The target is virginiamycin B lyase from Actinomycetes.

Target sequence: MNQVSIEEHAVADSAAGPYALTTGPDGALWFTLVHSGEIGRLVPGEEPTSHRLDPTCGPTVITPGPDGALWFVEIAAGQLGRITPDGQITEFPLPDRTARPHAVTVDSDGTAWFTEWGGNRVGTITPDGTLTVHDLPTLHSEPHGIALGPDGAVWTALEIGALARIAPADSTT

Starting minibinder sequence: PVRIIGFALLTLQLFARAGDADAFRDDFEQIVAKFRRAGQLREADRLERELDEQHQRIKRAQQQ

Here is the predicted structure of the unmutated complex.
Amino acid sequence: MNQVSIEEHAVADSAAGPYALTTGPDGALWFTLVHSGEIGRLVPGEEPTSHRLDPTCGPTVITPGPDGALWFVEIAAGQLGRITPDGQITEFPLPDRTARPHAVTVDSDGTAWFTEWGGNRVGTITPDGTLTVHDLPTLHSEPHGIALGPDGAVWTALEIGALARIAPADSTT
Amino acid sequence: PVRIIGFALLTLQLFARAGDADAFRDDFEQIVAKFRRAGQLREADRLERELDEQHQRIKRAQQQ
């Protein structure tokens, strides 16, 4: 039986609230500081750094995309965000700033797919920055996680006991 | 029976820290409504009283 070792690395003030964590396209660890409104970065063995957002924006999930940037969600501000490894931030205000976005995943085309937990929607931001949202068919379904499925569609988990499959409509353009 | 999920509690904490009494009330009311829709009326009434107390506390702190 293999044993594990556990080593803690301090990365922020005790009130900052590390929330989500991923490996970025630059090979560093990227994480959100949900209570202080920051995006953190750590190369193990080096000093941590952070990028400041609005301190009340509530960054939650962060995930890398195929274009070399990372996407994140601001649950309190009602925005999606994108950060490059050199620290350039773009924020995408949702049409409903009370939508409480939570989760995001990025497909192989570079489209960010996100949930609106409070708004009961799923949305997309394409690589050209076009933002679109879609109502889920059952009211109060509370979408949580979102992921690429094995069938090429996007799937989100609904607290009501379902998974929703999201795919392009039959007709194109 | 329904439950309060973790990131719903997170939004309440974020808005309370920011002193945003309206956003706090809006999110807490969604939690109360979830319990009412599930028929958990005693829990919903208890939560509504807690909402009123915390909402007033946030408003008083903003007036200082």
């Amino acid at each position: 039986m293999n044993q594990v070792s556990i080593e803690e690395h301090a990365v922020a003030d005790s009130a900052a609230g590390p929330y989500a964590l991923t490996t970025g396209p630059d090979g560093a660890l990227w994480f959100t500081l949900v209570h202080s409104g920051e995006i953190g970065r750590l190369v193990p063995g080096e000093e941590p750094t952070s990028h400041r957002l609005d301190p009340t924006c509530g960054p939650t999930v962060i995930t890398p995309g195929p274009d070399g940037a990372l996407w994140f969600v601001e649950i309190a501000a009602g925005q999606l965000g994108r950060i490059t490894p050199d620290g350039q931030i773009t924020e995408f205000p949702l049409p409903d700033r009370t939508a409480r976005p939570h989760a995001v995943t990025v497909d192989s085309d570079g489209t960010a797919w996100f949930t609106e937990w409070g708004g009961n929607r799923v949305g997309t931001i394409t690589p050209d920055g076009t933002l679109t949202v879609h109502d889920l068919p059952t009211l109060h379904s509370e979408p949580h996680g979102i992921a690429l499925g094995p069938d090429g569609a996007v799937w989100t988990a609904l607290e009501i006991g379902a998974l929703a499959r999201i795919a392009p409509a039959d007709s194109t353009t | 029976p329904v439950r309060i999920i973790g990131f719903a509690l997170l939004t309440l904490q974020l808005f309370a820290r920011a002193g945003d009494a309206d956003a706090f009330r809006d999110d807490f009311e969604q939690i109360v409504a979830k319990f009412r829709r599930a028929g958990q009326l005693r829990e919903a009434d208890r939560l509504e009283r807690e909402l009123d107390e915390q909402h007033q506390r946030i408003k008083r702190a903003q007036q200082q």

All structures here are modelled, so read every effect on binding as a prediction, not a measurement.

What does R3D/I5S/R42E/E50A do to the starting design? The variant is predicted to bind better and becomes the parent, the design that new substitutions build on. In the binder's opening loop, Ile5 lies against the target's Trp117 and His144, while the smaller Ser5 keeps only Trp117. Position 3 loses a faint contact with target Glu159, binder Phe7 leaves target Ile75, and positions 42 and 50 in helix 3 have no lasting contact before or after. These contacts do not explain the gain, and no single substitution can take the credit.

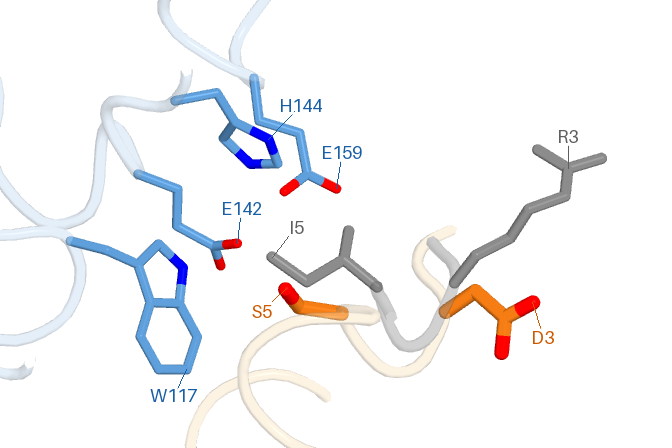
I5S and R3D near target Trp117, Glu142, His144 and Glu159, with old side chains gray, new ones orange and target residues blue. Only one of the repeated predictions is pictured each time, with dashes for its possible hydrogen bonds; the text counts only contacts that most of the models share.

How does L10H/K34R compare with this parent? It is expected to be a much weaker binder, and it has no reliable modelled placement. The parent's Leu10, in helix 1, rests on target Tyr19 and Val34, and its Lys34, in helix 2, forms salt bridges with target Glu142 and Glu159. Polar histidine may suit the hydrophobic patch poorly, or arginine may fit the acids differently.

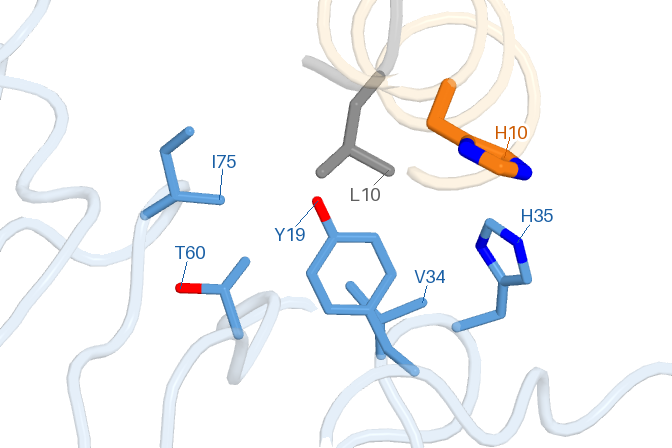
L10H among target Tyr19, Val34, His35, Thr60 and Ile75.

What follows from R37G? It is predicted to bind worse. Arg37 in helix 2 lies against target His140, which glycine has no side chain to reach. The salt bridge from binder Lys34 to target Glu159 also disappears, and glycine may loosen the helix.

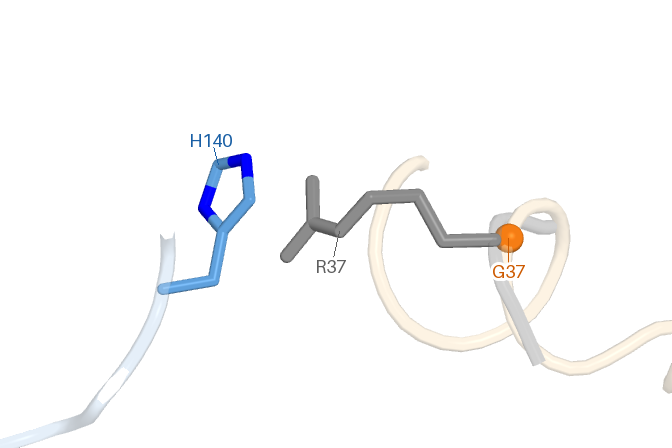
R37G beside target His140.

How does L10E/L14A/R17K/A18V fare? The prediction is for far worse binding, with no dependable bound arrangement. In the parent's helix 1, Leu14 covers target Val34, His35 and Gly58, Arg17 touches His35 and hydrogen-bonds to the target's Ala15 backbone, and Ala18 meets target Thr56. Charging position 10 and shrinking position 14 plausibly strip away hydrophobic packing, though neither effect is isolated.

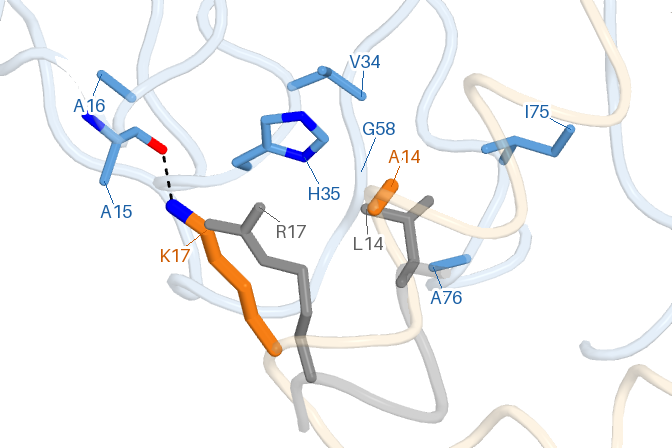
L14A and R17K near target Ala15, Val34, His35 and Gly58.

What is the effect of F7N/A8I? A weaker binder is expected. Phe7 in helix 1 nestles against target His102, Trp117 and His144. Asn7 stays against the first two and hydrogen-bonds to His102, but loses His144. Ile8 touches Trp117, as Ala8 does. Either lost nonpolar packing or added bulk at position 8 could outweigh the new bond.

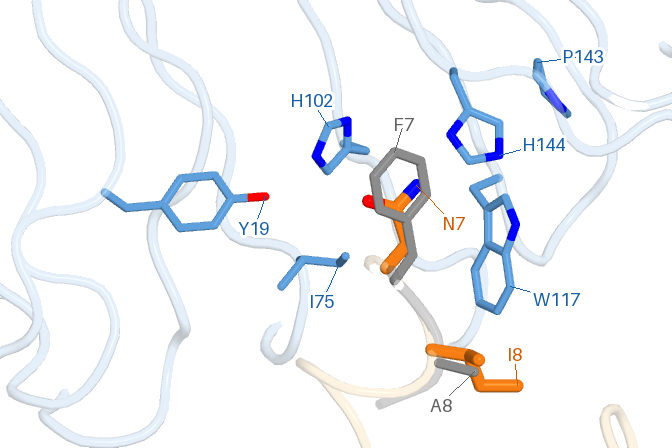
F7N and A8I near target His102, Trp117 and His144.

And A8I/D27E? This pair is predicted to bind much worse, and its position on the target is uncertain. The parent's Asp27, in helix 2, forms a salt bridge with target Arg100. Glutamate keeps the charge but is longer, while isoleucine adds bulk beside target Trp117. Either could upset a close fit.

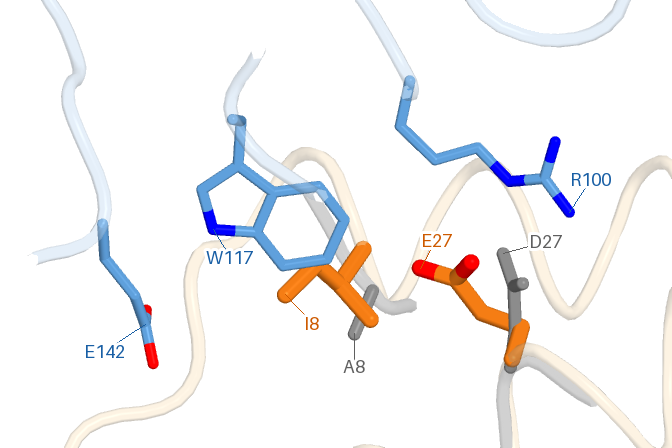
D27E and A8I laid onto the parent's pose, near target Arg100, Trp117 and Glu142.

Where does A8Y/R17K/A18M/R37D stand? It is expected to be a far weaker binder, without a trustworthy modelled complex. Large side chains replace the alanines facing target Trp117 and Thr56, and the arginines facing target His35 and His140 are both replaced. Crowding and lost contacts are plausible causes that cannot be separated.

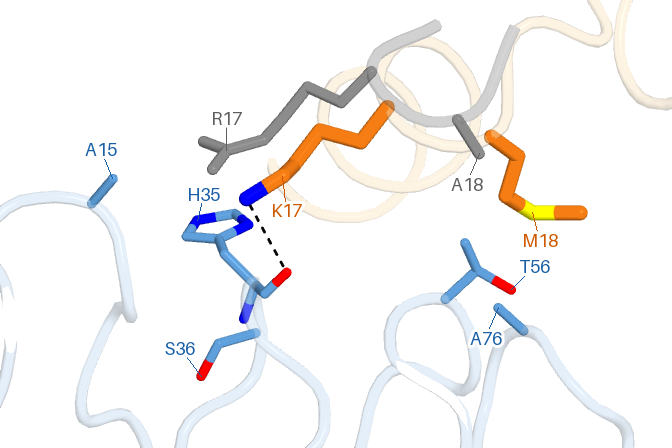
R17K and A18M near target Ala15, His35 and Thr56.

What does S5Y do? The design is predicted to bind much worse and finds no convincing placement. Ser5 sits against target Trp117, a spot that also accommodates the starting isoleucine, so tyrosine's large ring may simply exceed the space.

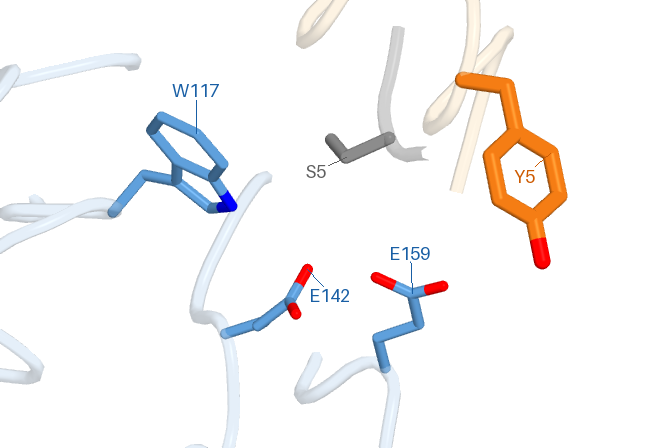
S5Y near target Trp117, Glu142 and Glu159.

What happens with R17K/A18V? This variant is expected to be a weaker binder. Lys17 only grazes target Ala15 and His35, losing arginine's hydrogen bond, while Val18 keeps the contact with target Thr56. Helix 1 appears to shift: Ser5, Phe7 and Thr11 lose target Trp117, His144 and Ile75 respectively, while Phe7 gains Ile75 and Arg100, and Leu10 gains Ile75. Either substitution could be responsible.

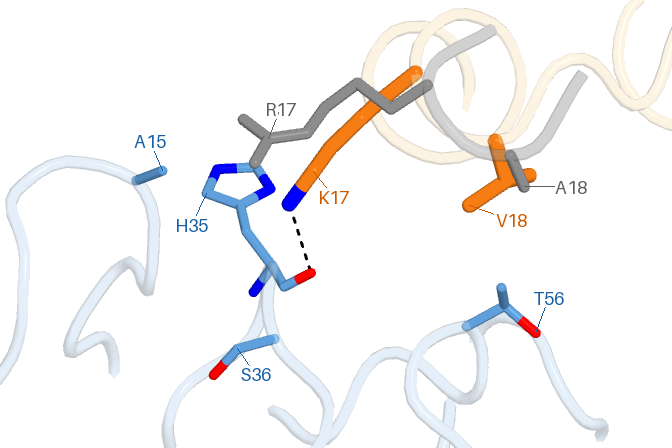
R17K and A18V near target Ala15, His35 and Thr56.

How does F28M/Q62A turn out? It is predicted to bind better and becomes the parent. Neither position 28 in helix 2 nor position 62 in helix 3 holds a contact with the target, before or after, so the contacts leave the gain unexplained.

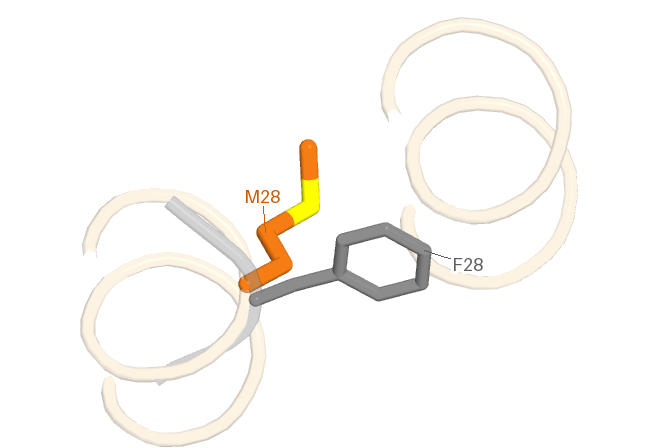
F28M, with no target residue close enough to draw.

What comes of D3R? A stronger binder is expected, so this return to the starting residue is carried into the new parent. Neither side chain makes a persistent target contact. A long-range attraction between arginine and the acidic target is possible, but only an inference.

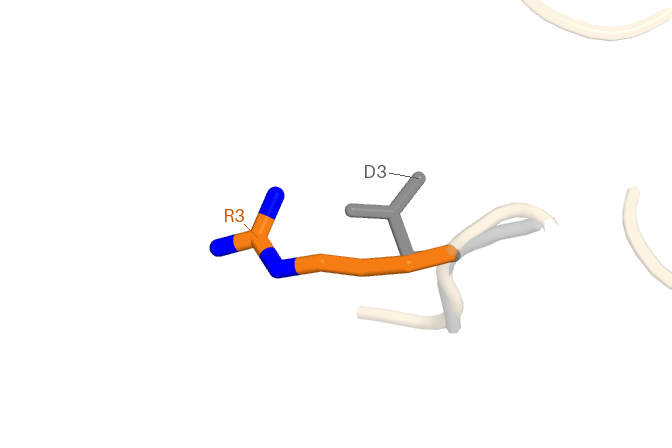
D3R, with no target residue near enough to show.

How does T11E/R37N compare? It is predicted to bind far worse, with no reliable bound position. The parent's Thr11, in helix 1, rests on target Ile75, and its Arg37 now hydrogen-bonds to target His140 as well as lying against it. Glutamate brings length and charge to a hydrophobic neighbor, and asparagine may be too short for His140.

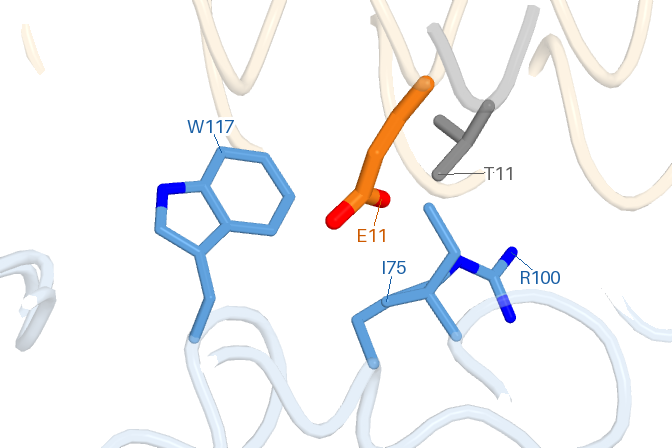
T11E near target Ile75, Arg100 and Trp117.

What about R37T? It is expected to be a much weaker binder. Threonine loses both the hydrogen bond and the packing with target His140, and binder Lys34 no longer lies against target Glu142. Together with the glycine result, this suggests that the site needs arginine's reach.

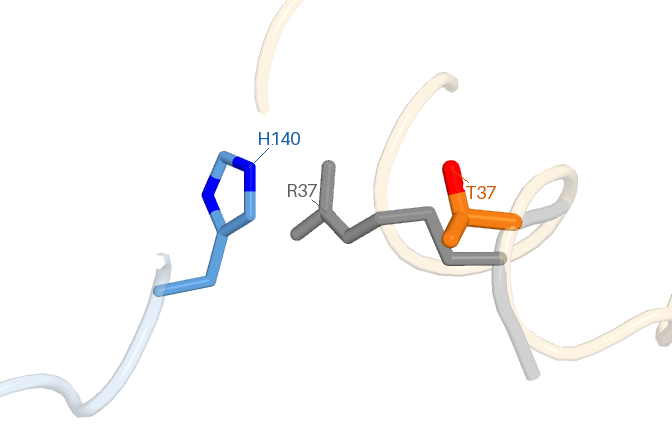
R37T beside target His140.

What does A8L bring? The variant is predicted to bind much worse. Leu8 still touches target Trp117, but binder Ser5 loses that residue and Leu14 loses target His35, while Phe7 gains target Ile75 and Gln30 gains Trp117. The extra bulk probably displaces helix 1, which fits the poorer predictions for the designs with isoleucine or tyrosine here.

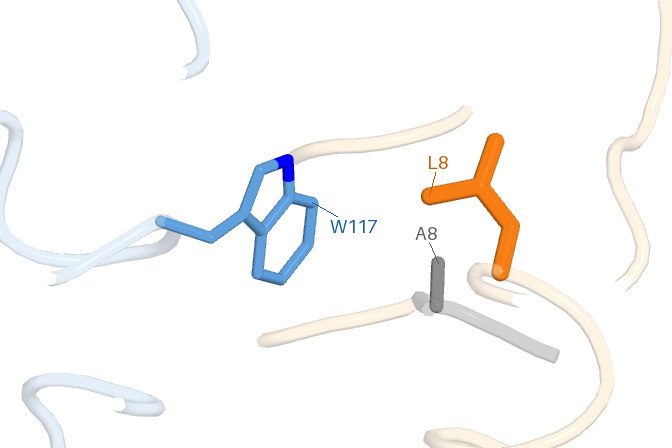
A8L beside target Trp117.

How does F7P fare? It is predicted to bind about as well as the parent, which stays in place. Pro7 meets target His102, Trp117 and His144 just as Phe7 does, and binder Ser5 trades its Trp117 contact for a hydrogen bond to target Glu142. An aromatic side chain seems unnecessary here, and proline is often tolerated near the start of a helix.

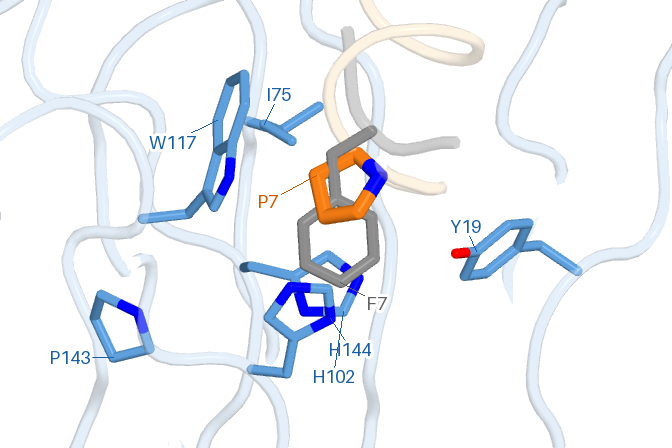
F7P among target His102, Trp117 and His144.

What results from D27S? A far weaker binder is expected. Short, neutral serine only brushes target Arg100 and cannot form aspartate's salt bridge, which suggests that this charge pair is an important anchor.

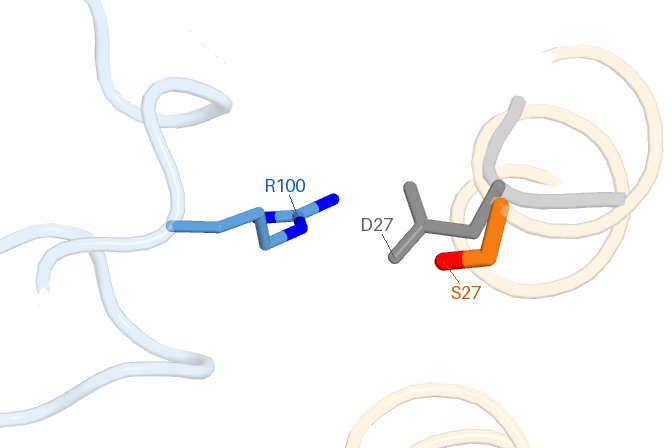
D27S beside target Arg100.

Where does T11Q leave the design? It is predicted to bind much worse. Gln11 leaves target Ile75, hydrogen-bonds to target Arg100, and lies against Arg100 and Trp117. Binder Phe7 and Leu14 pick up Ile75, and Gln30 gains Trp117 as Ser5 loses it. The new contacts evidently do not compensate, and compact threonine may fit better than either glutamine or glutamate.

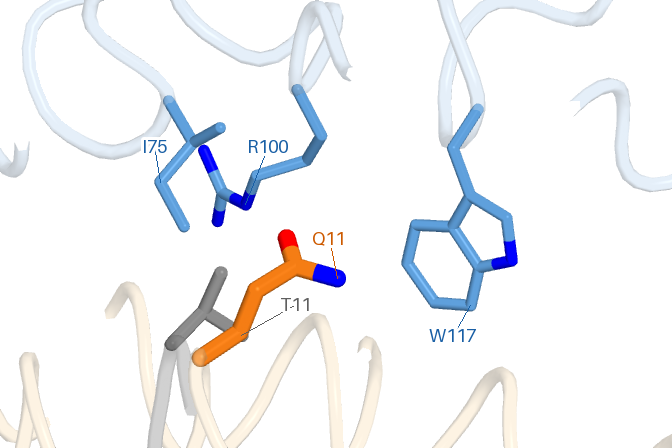
T11Q near target Ile75, Arg100 and Trp117.

What is the effect of F15N? It is expected to be a much weaker binder. Phe15 in helix 1 covers target Ala76 and Arg100, which Asn15 hardly reaches, although binder Thr11 now touches Arg100. The small polar amide probably cannot replace the ring's broad packing surface.

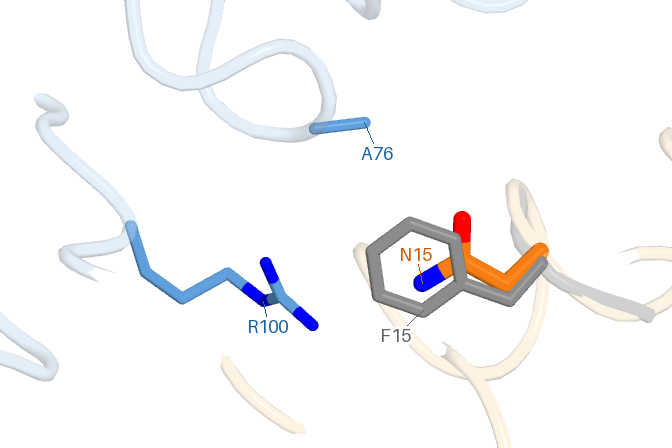
F15N near target Ala76 and Arg100.

The best design overall is the parent from the D3R round, which carries I5S/F28M/R42E/E50A/Q62A relative to the start. It is predicted to bind far better than the starting design, and its interface is modelled with confidence.

Final sequence: PVRISGFALLTLQLFARAGDADAFRDDMEQIVAKFRRAGQLEEADRLERALDEQHQRIKRAAQQ

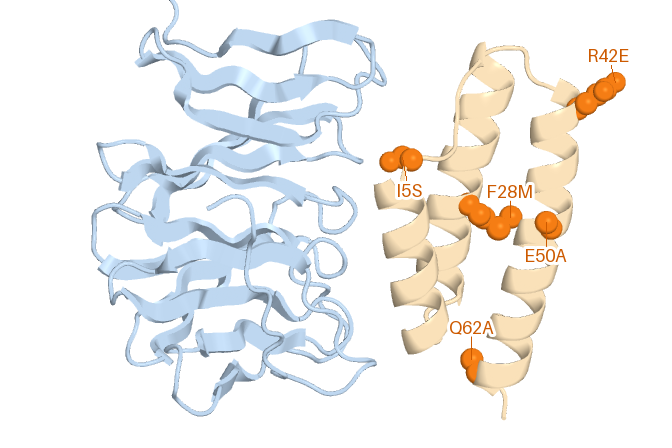
The whole final complex, with the target pale blue, the binder pale orange and side chains that differ from the start as orange spheres.

The predictions favor a closely fitting, largely nonpolar face on the binder's helix 1. Position 7 takes phenylalanine or proline against target His102, Trp117 and His144. Position 15 favors a large hydrophobic side chain over target Ala76 and Arg100. Leu10 and Leu14 cover the patch around target Val34, though they are changed only in combinations, as are Arg17 and Ala18. Compact residues suit the tight spots: Ser5 and Ala8 at target Trp117, and Thr11 at target Ile75.

On helix 2, the predictions favor Asp27 paired with target Arg100 and a long Arg37 reaching target His140. Lys34 pairs with target Glu142 and Glu159, though it is never changed alone. They disfavor tyrosine at position 5, bulk at 8, long polar side chains at 11, a small polar one at 15, lost charge at 27 and short residues at 37. The predicted gains come mostly with substitutions outside the steady contacts, so those positions are worth varying while the anchors are kept.